The surface covered by the binder, a nanobody, is mostly helical. It belongs to an IS110 family transposase from Actinomycetes, and the chain shown may be one domain of it. Everything here is computed: complex structures are predicted, and each change is judged from those models and the confidence placed in their interfaces, with no laboratory measurement.

Target sequence: MSETAVTTQVVVLGVDTHQQTHHAAIAATDGRPLADREFPTTTAGYTQLWQWACGFGRVEDAAVESSASYGAGLTRMLTAEGVRVIEVNTPDLPRRYAHGKTDQ
Starting binder sequence: EVQLVESGGGLVQPGGSLRLSCTTSTSLSNLIAMGWYRQAPGKQRELVASITRDGSTYYADSMKGRFTISRDNARNTVFLEMNNLTTEDTAVYYCNAYEDTGDDYPEKYWGQGTQVTVSS

Predicted structure:
Amino acid sequence: MSETAVTTQVVVLGVDTHQQTHHAAIAATDGRPLADREFPTTTAGYTQLWQWACGFGRVEDAAVESSASYGAGLTRMLTAEGVRVIEVNTPDLPRRYAHGKTDQ
Amino acid sequence: EVQLVESGGGLVQPGGSLRLSCTTSTSLSNLIAMGWYRQAPGKQRELVASITRDGSTYYADSMKGRFTISRDNARNTVFLEMNNLTTEDTAVYYCNAYEDTGDDYPEKYWGQGTQVTVSS
């Protein structure tokens, strides 16, 4: 059952950040999971993560969960791309996102 | 500063093929990634394909199997081969690149775009 009607290909990005890797997940706006993948915690890794995410659609919102400052570079890149970023740092912010993301 | 020049756009019939090229003013080894985006009338710009310095490729789900991104490091050029085109592929295609500047996020560059029109 397919429709050719105009659709907004908008996706939501969630990222769990660590010293060496970032684990990214993509979901549709209705919450349906689409994919997940790990990327290195480097500028090249952030760029790969962004390119991978864009393959699913337009990223408008991201939740970035990190300990310490590991997510700062990714957050700066996503902000520069126009993404609305919610950064979650242990223990500074609520640990849950709307879809039940885990505590750190 | 990185300059990007696209070429290879044009008019093609449905089912046809085109090859787009994007030449950079710098060595491809200085770029983290290069890619192609497109913007159809009334739509927002969307990813088509990208290739990173390590050779990894990423494709929008809707283009998988029809489009191939590749590069020629000696000519500082990235290609997009588009096959089995349909009218839905009509758009301006933009080359982009990400440069590692030593900061914790990359510098982004865009070309001026090349028109692809699929029409009988």

On the target, one helical region runs from Thr43 to Phe56 and another from Gly73 to Glu81. Arg37 on a strand and Val6, Thr8 and Arg58 in loops complete the site. The patch mixes greasy side chains, such as Met77 and Trp52, with polar glutamines and charged groups: Arg37, Arg58 and Arg76 are positive, Glu81 negative.

In each round, one or more swaps are made in the reference, meaning the best design so far. The first reference is the starting binder.

## Round 1: position 58

How does histidine in place of Tyr58, in the binder's CDR2, alter the way it recognises the target?

Prediction: recognition worsens, and the reference stays as it is. Tyr58 hydrogen-bonds to target Arg37 and lies against Arg37, Gln48, Gln51 and Trp52. His58 instead hydrogen-bonds to the backbone of Trp52 and touches Trp52 and Gly55. Nearby, Ser50 loses its hydrogen bond to Gln51. A likely reason is that the smaller histidine ring covers less of this patch.

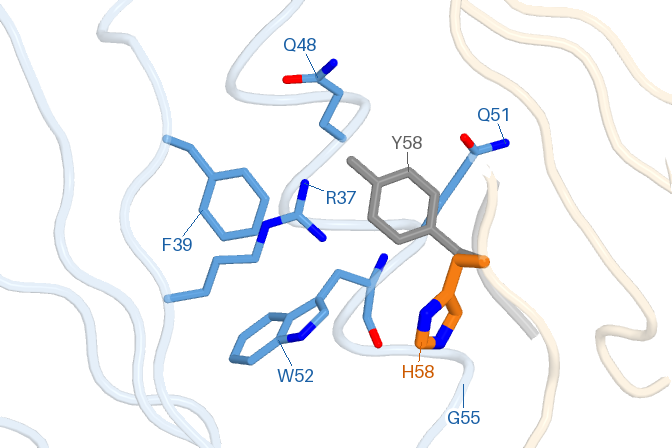
Histidine in place of Tyr58, with the old side chain gray, the new one orange and target residues including Arg37, Gln48, Gln51 and Trp52 blue. Here and below, any dashes link polar atoms that lie close in one sampled model; a bond that most other predictions lack is treated as absent in the text.

## Round 2: positions 98 and 104

Can arginine in place of Tyr98 together with isoleucine in place of Asp104, both in CDR3, be regarded as beneficial for engagement of the target?

Prediction: no, the pair is strongly detrimental, and the reference is kept. Tyr98 rests on target Thr47 and Met77 and hydrogen-bonds to Trp50 and Glu81; Asp104 forms a salt bridge with Arg76. The new model is too uncertain to show what replaces these contacts. Isoleucine has no charge to offer Arg76, which may contribute, but the swaps are not separated.

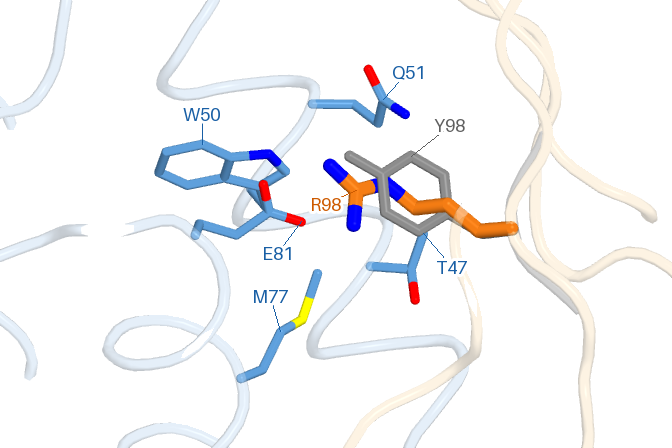
Arginine in place of Tyr98, laid onto the earlier design's pose, near target Thr47, Trp50, Met77 and Glu81.

## Round 3: position 98

What verdict would you give phenylalanine in place of Tyr98 for binding the target?

Prediction: unfavourable; binding goes down, so the reference does not change. Phe98 still touches target Thr47, but contact with Met77 and the hydrogen bonds to Trp50 and Glu81 disappear. Ser50 also loses its hydrogen bond to Gln51. Phenylalanine is tyrosine without the hydroxyl, so the likely lesson is that this spot needs a polar group as well as a ring.

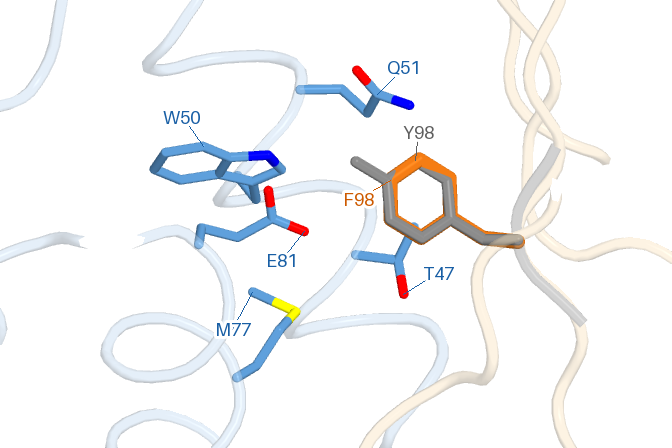
Phenylalanine in place of Tyr98, near target Thr47, Trp50, Met77 and Glu81.

## Round 4: position 52

True or false: with methionine in place of Thr52, in CDR2, the binder no longer binds the target as well as the reference.

Prediction: false; it binds much better, and this variant becomes the reference. Thr52 hydrogen-bonds to target Gln48 and sits against it. Met52 gives up that bond but reaches across both Thr47 and Gln48. Around it, Tyr58 gains a hydrogen bond to Gln48 while Asp54 loses its own. The longer, greasier side chain probably covers the helix better, though the contacts alone hardly account for so large a gain.

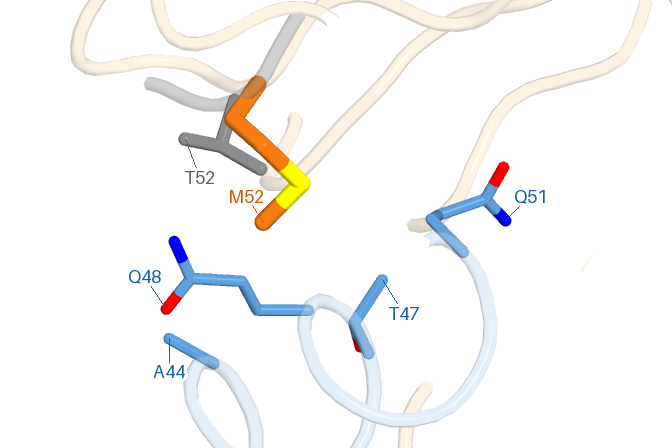
Methionine in place of Thr52, near target Ala44, Thr47, Gln48 and Gln51.

## Round 5: position 105

Would histidine in place of Tyr105, in CDR3, hurt the binder's grip on the target?

Prediction: no, binding should hold steady; the reference is not replaced. Tyr105 lies against target Arg76 and Met77, and His105 does the same. Both side chains are aromatic rings, which may be all this position requires.

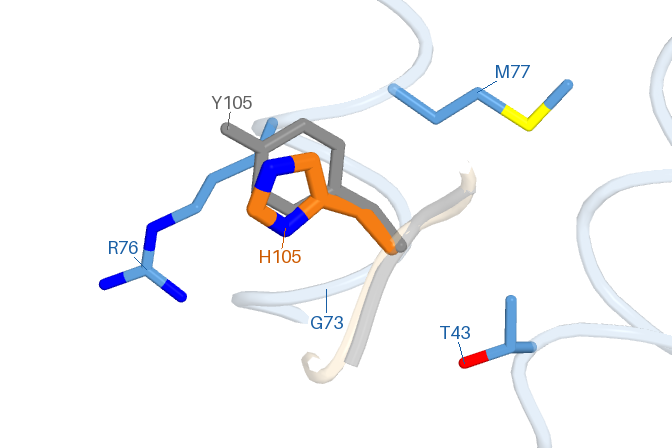
Histidine in place of Tyr105, near target Thr43, Gly73, Arg76 and Met77.

## Round 6: positions 32 and 106

How do leucine in place of Ile32, in CDR1, and isoleucine in place of Pro106, in CDR3, alter the way the binder recognises the target?

Prediction: recognition improves, and the double variant becomes the reference. Leu32 keeps the contacts of Ile32 with target Thr43, Ala44 and Thr47. Ile106 keeps those of Pro106 with Thr43 and Met77 and adds Tyr46. Elsewhere, Met52 reaches Gln51, Asp100 hydrogen-bonds to Thr43 and Asp104 to Tyr46, while Asp103 loses its backbone hydrogen bond to Thr43. Added greasy surface at 106 is a plausible help, but the swaps share the credit.

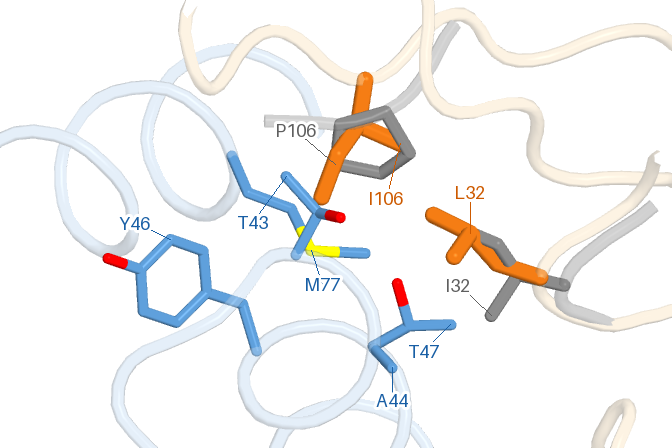
Leucine in place of Ile32 and isoleucine in place of Pro106, near target Thr43, Ala44, Tyr46, Thr47 and Met77.

## Round 7: positions 56 and 98

Can arginine in place of Ser56, in CDR2, together with leucine in place of Tyr98 be regarded as beneficial for engagement of the target?

Prediction: no, it is severely detrimental, and the reference stands. Ser56 only grazes target Gln48, whereas Tyr98 touches Thr47, Met77 and Glu81 and hydrogen-bonds to Trp50 and Glu81. The variant's placement is not reliable enough to read. Leucine cannot make side-chain hydrogen bonds, a probable handicap, but this round cannot divide the blame.

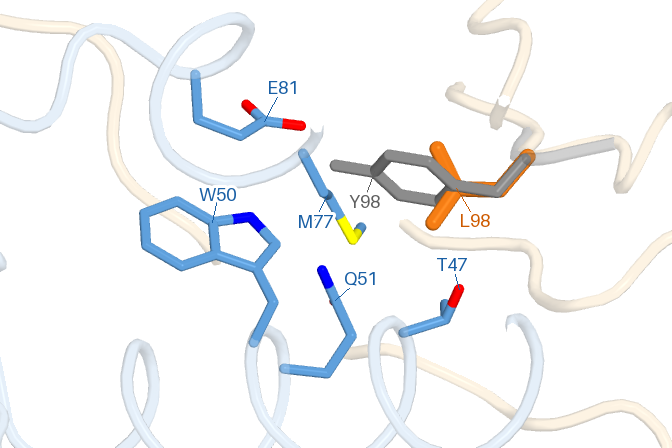
Leucine in place of Tyr98, laid onto the earlier design's pose, near target Thr47, Trp50, Met77 and Glu81.

## Round 8: position 57

What verdict would you give lysine in place of Thr57, in CDR2, for binding the target?

Prediction: neutral; binding is flat, and the reference carries on. Neither Thr57 nor Lys57 makes a lasting contact with the target. The added positive charge probably has nothing close enough to act on.

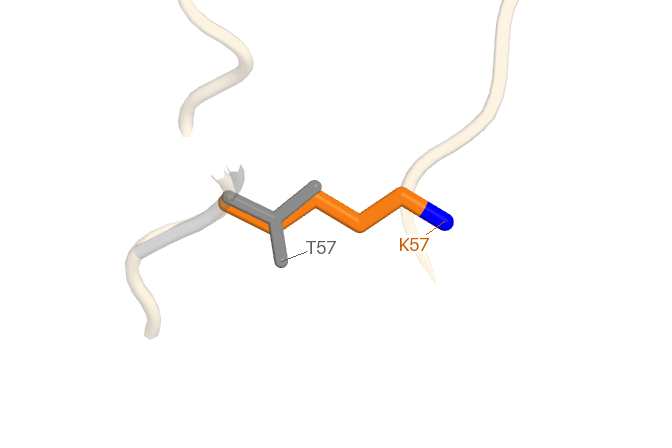
Lysine in place of Thr57, with no target residue close enough to be drawn.

## Round 9: positions 32, 50, 58 and 104

True or false: with methionine in place of Leu32, lysine in place of Ser50, valine in place of Tyr58 and asparagine in place of Asp104, the binder no longer binds the target as well as the reference.

Prediction: true, it binds far less well, and the reference is retained. The old side chains hold much of the site: Leu32 on target Thr43, Ala44 and Thr47; Ser50 on Gln51; Tyr58 on Gln48, Gln51 and Trp52, with hydrogen bonds to Arg37 and Gln48; Asp104 on Tyr46 and Arg76. The new arrangement cannot be trusted. Asparagine lacks the charge for a salt bridge with Arg76, one possible factor among the four swaps.

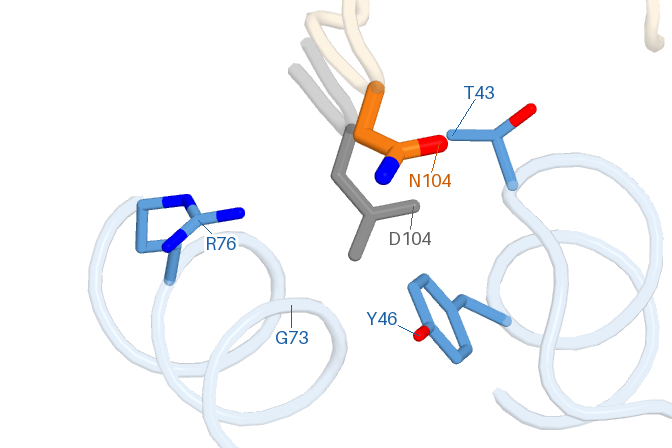
Asparagine in place of Asp104, laid onto the earlier design's pose, near target Thr43, Tyr46, Gly73 and Arg76.

## Round 10: positions 58 and 100

Would alanine in place of Tyr58 and asparagine in place of Asp100, in CDR3, hurt the binder's grip on the target?

Prediction: yes, it would weaken binding greatly; the reference remains. Asn100 keeps the contact and hydrogen bond that Asp100 has with target Thr43. Ala58 keeps only Gln51, losing Gln48, Trp52 and the hydrogen bonds to Arg37 and Gln48. Tiny alanine probably leaves a gap, so the contacts point towards 58, though the pair is never split.

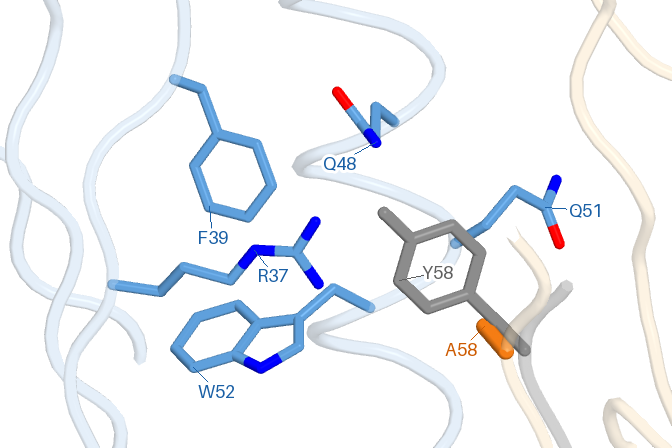
Alanine in place of Tyr58, near target Arg37, Gln48, Gln51 and Trp52.

## Round 11: positions 50, 54, 98 and 106

How do arginine in place of Ser50, asparagine in place of Asp54, arginine in place of Tyr98 and proline in place of Ile106 alter the way the binder recognises the target?

Prediction: recognition worsens sharply, and the reference is unchanged. Ser50 hydrogen-bonds to target Gln51, Asp54 merely skims Gln48, Tyr98 engages Thr47, Trp50, Met77 and Glu81, and Ile106 covers Thr43, Tyr46 and Met77. No dependable model shows what follows. With four swaps at once, the cause stays open.

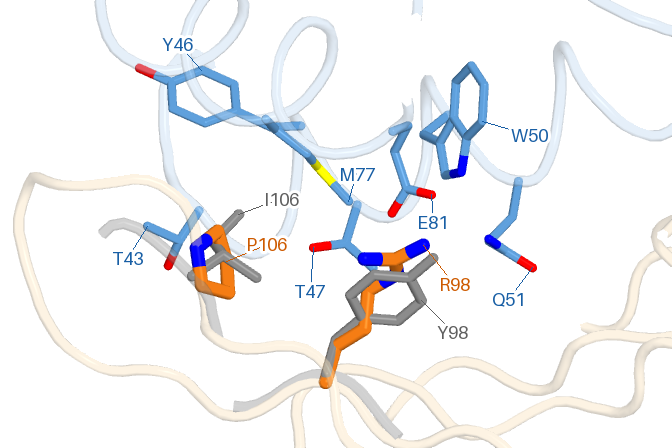
Arginine in place of Tyr98 and proline in place of Ile106, laid onto the earlier design's pose, near target Tyr46, Thr47, Trp50, Met77 and Glu81.

## Round 12: position 56

Can arginine in place of Ser56, this time alone, be regarded as beneficial for engagement of the target?

Prediction: no, it is heavily detrimental, and the reference holds its place. Arg56 sits close to target Arg37, and like charges repel, the likeliest reason for the loss. Tyr58 loses its hydrogen bond to Arg37 and Asp104 its bond to Tyr46, while Asp54 gains one to Gln48.

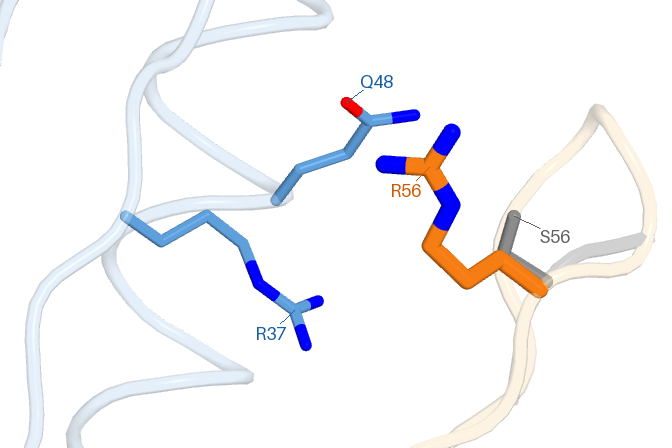
Arginine in place of Ser56, near target Arg37 and Gln48.

## Round 13: positions 34, 56, 58 and 107

What verdict would you give valine in place of Met34 (CDR1), glutamate in place of Ser56, isoleucine in place of Tyr58 and glycine in place of Glu107 (CDR3) for binding the target?

Prediction: favourable; binding goes up, and this variant becomes the reference. Glu56 forms a salt bridge with target Arg37 and hydrogen-bonds to Gln48. Ile58 gives up the hydrogen bonds of Tyr58 but still covers Gln51 and Trp52. Positions 34 and 107 touch nothing on the target before or after. Opposite charges at 56 and Arg37 probably help, but the four swaps are judged together.

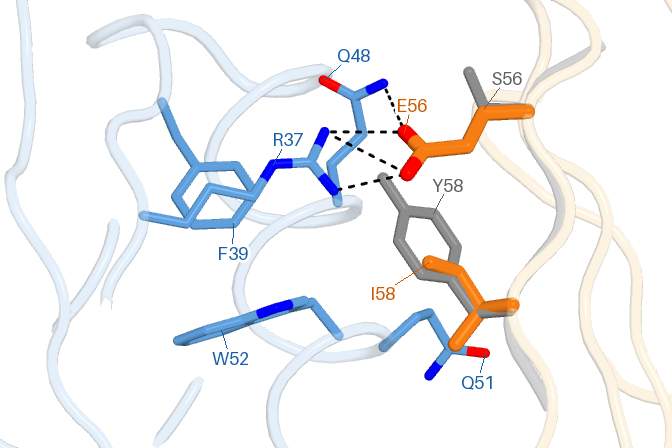
Isoleucine in place of Tyr58 and glutamate in place of Ser56, near target Arg37, Gln48, Gln51 and Trp52.

## Round 14: position 32

True or false: with valine in place of Leu32, the binder no longer binds the target as well as the reference.

Prediction: true, it binds less well, so the reference stays put. Val32 keeps target Ala44 and Thr47 but loses Thr43. Asp100 also loses touch with Thr43, Ile106 with Tyr46, and Asp104 its salt bridge with Arg76. Valine is shorter than leucine and probably fills the space less well.

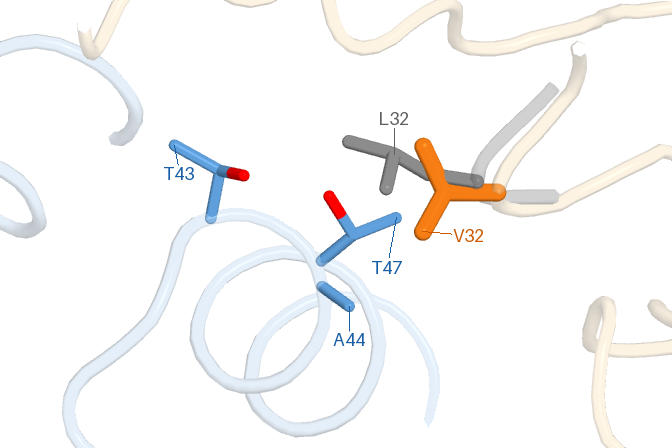
Valine in place of Leu32, near target Thr43, Ala44 and Thr47.

## Round 15: positions 100 and 104

Would glycine in place of Asp100 and threonine in place of Asp104 hurt the binder's grip on the target?

Prediction: yes, it would weaken binding, and the reference is not displaced. Gly100 makes no steady contact, so the hydrogen bond to target Thr43 goes. Thr104 only brushes Thr43, losing Tyr46 and both the salt bridge and backbone hydrogen bond to Arg76. Ile106 also lets go of Thr43 and Tyr46. The loss of negative charge probably matters, but the swaps come as a pair.

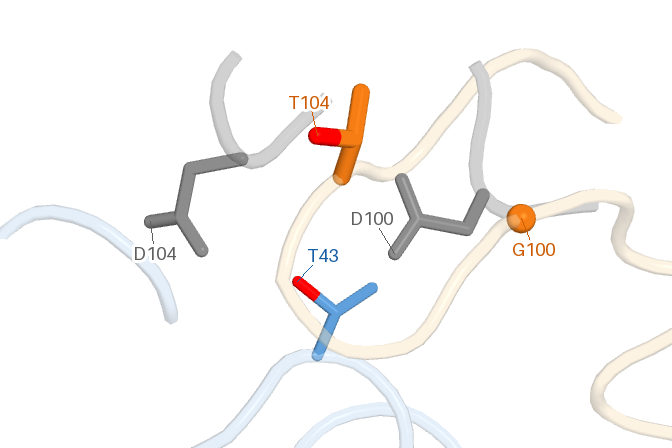
Threonine in place of Asp104 and glycine in place of Asp100, with the old binder laid onto the new pose, near target Thr43.

## Round 16: positions 58 and 104

How do phenylalanine in place of Ile58 and tyrosine in place of Asp104 alter the way the binder recognises the target?

Prediction: recognition is essentially unchanged, and the reference stays. Phe58 covers target Gln51 and Trp52 just as Ile58 does. Tyr104 keeps the backbone hydrogen bond to Arg76 but loses the salt bridge and the contact with Tyr46. Met52 regains Thr47, which may partly compensate.

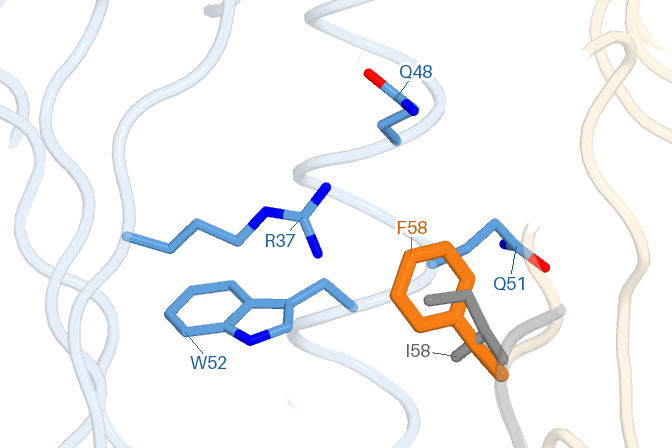
Phenylalanine in place of Ile58, near target Arg37, Gln48, Gln51 and Trp52.

The best design overall is the one from round 13, predicted to bind far better than the starting binder.

Final binder sequence: EVQLVESGGGLVQPGGSLRLSCTTSTSLSNLLAVGWYRQAPGKQRELVASIMRDGETIYADSMKGRFTISRDNARNTVFLEMNNLTTEDTAVYYCNAYEDTGDDYIGKYWGQGTQVTVSS

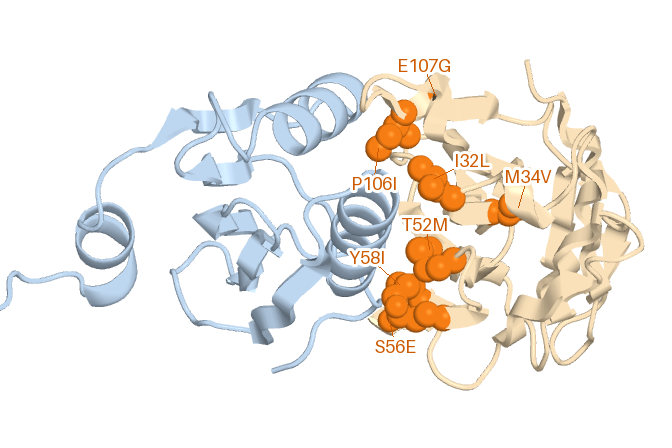
The whole final complex, with the target pale blue, the binder pale orange and the side chains that differ from the start shown as orange spheres.

## What this target wants from a binder

The predictions favour a tyrosine at 98, whose ring meets Thr47 and Met77 and whose polar group suits Trp50 and Glu81; phenylalanine alone is worse, and leucine and arginine appear only in failing combinations. At 52 they favour methionine over threonine, and at 32 leucine over the shorter valine. Isoleucine at 106 looks helpful, though it arrives with Leu32.

Next to Arg37, position 56 should avoid positive charge; glutamate is the promising choice, though its gain is shared. Position 58 favours a sizeable greasy side chain over Gln51 and Trp52. Tyrosine serves before Glu56 arrives, isoleucine and phenylalanine after it, while histidine is worse and alanine and valine occur only in losing sets.

Aspartate at 100 and 104 suits Thr43 and Arg76, but the evidence is mixed: asparagine keeps the Thr43 contacts, and tyrosine at 104 is tolerated alongside Phe58. Position 105 accepts tyrosine or histidine, and 57 appears free to vary. The unaltered Gln44 and Lys108, which meet Arg58 and Glu81, are sensible to keep, although no round tests them.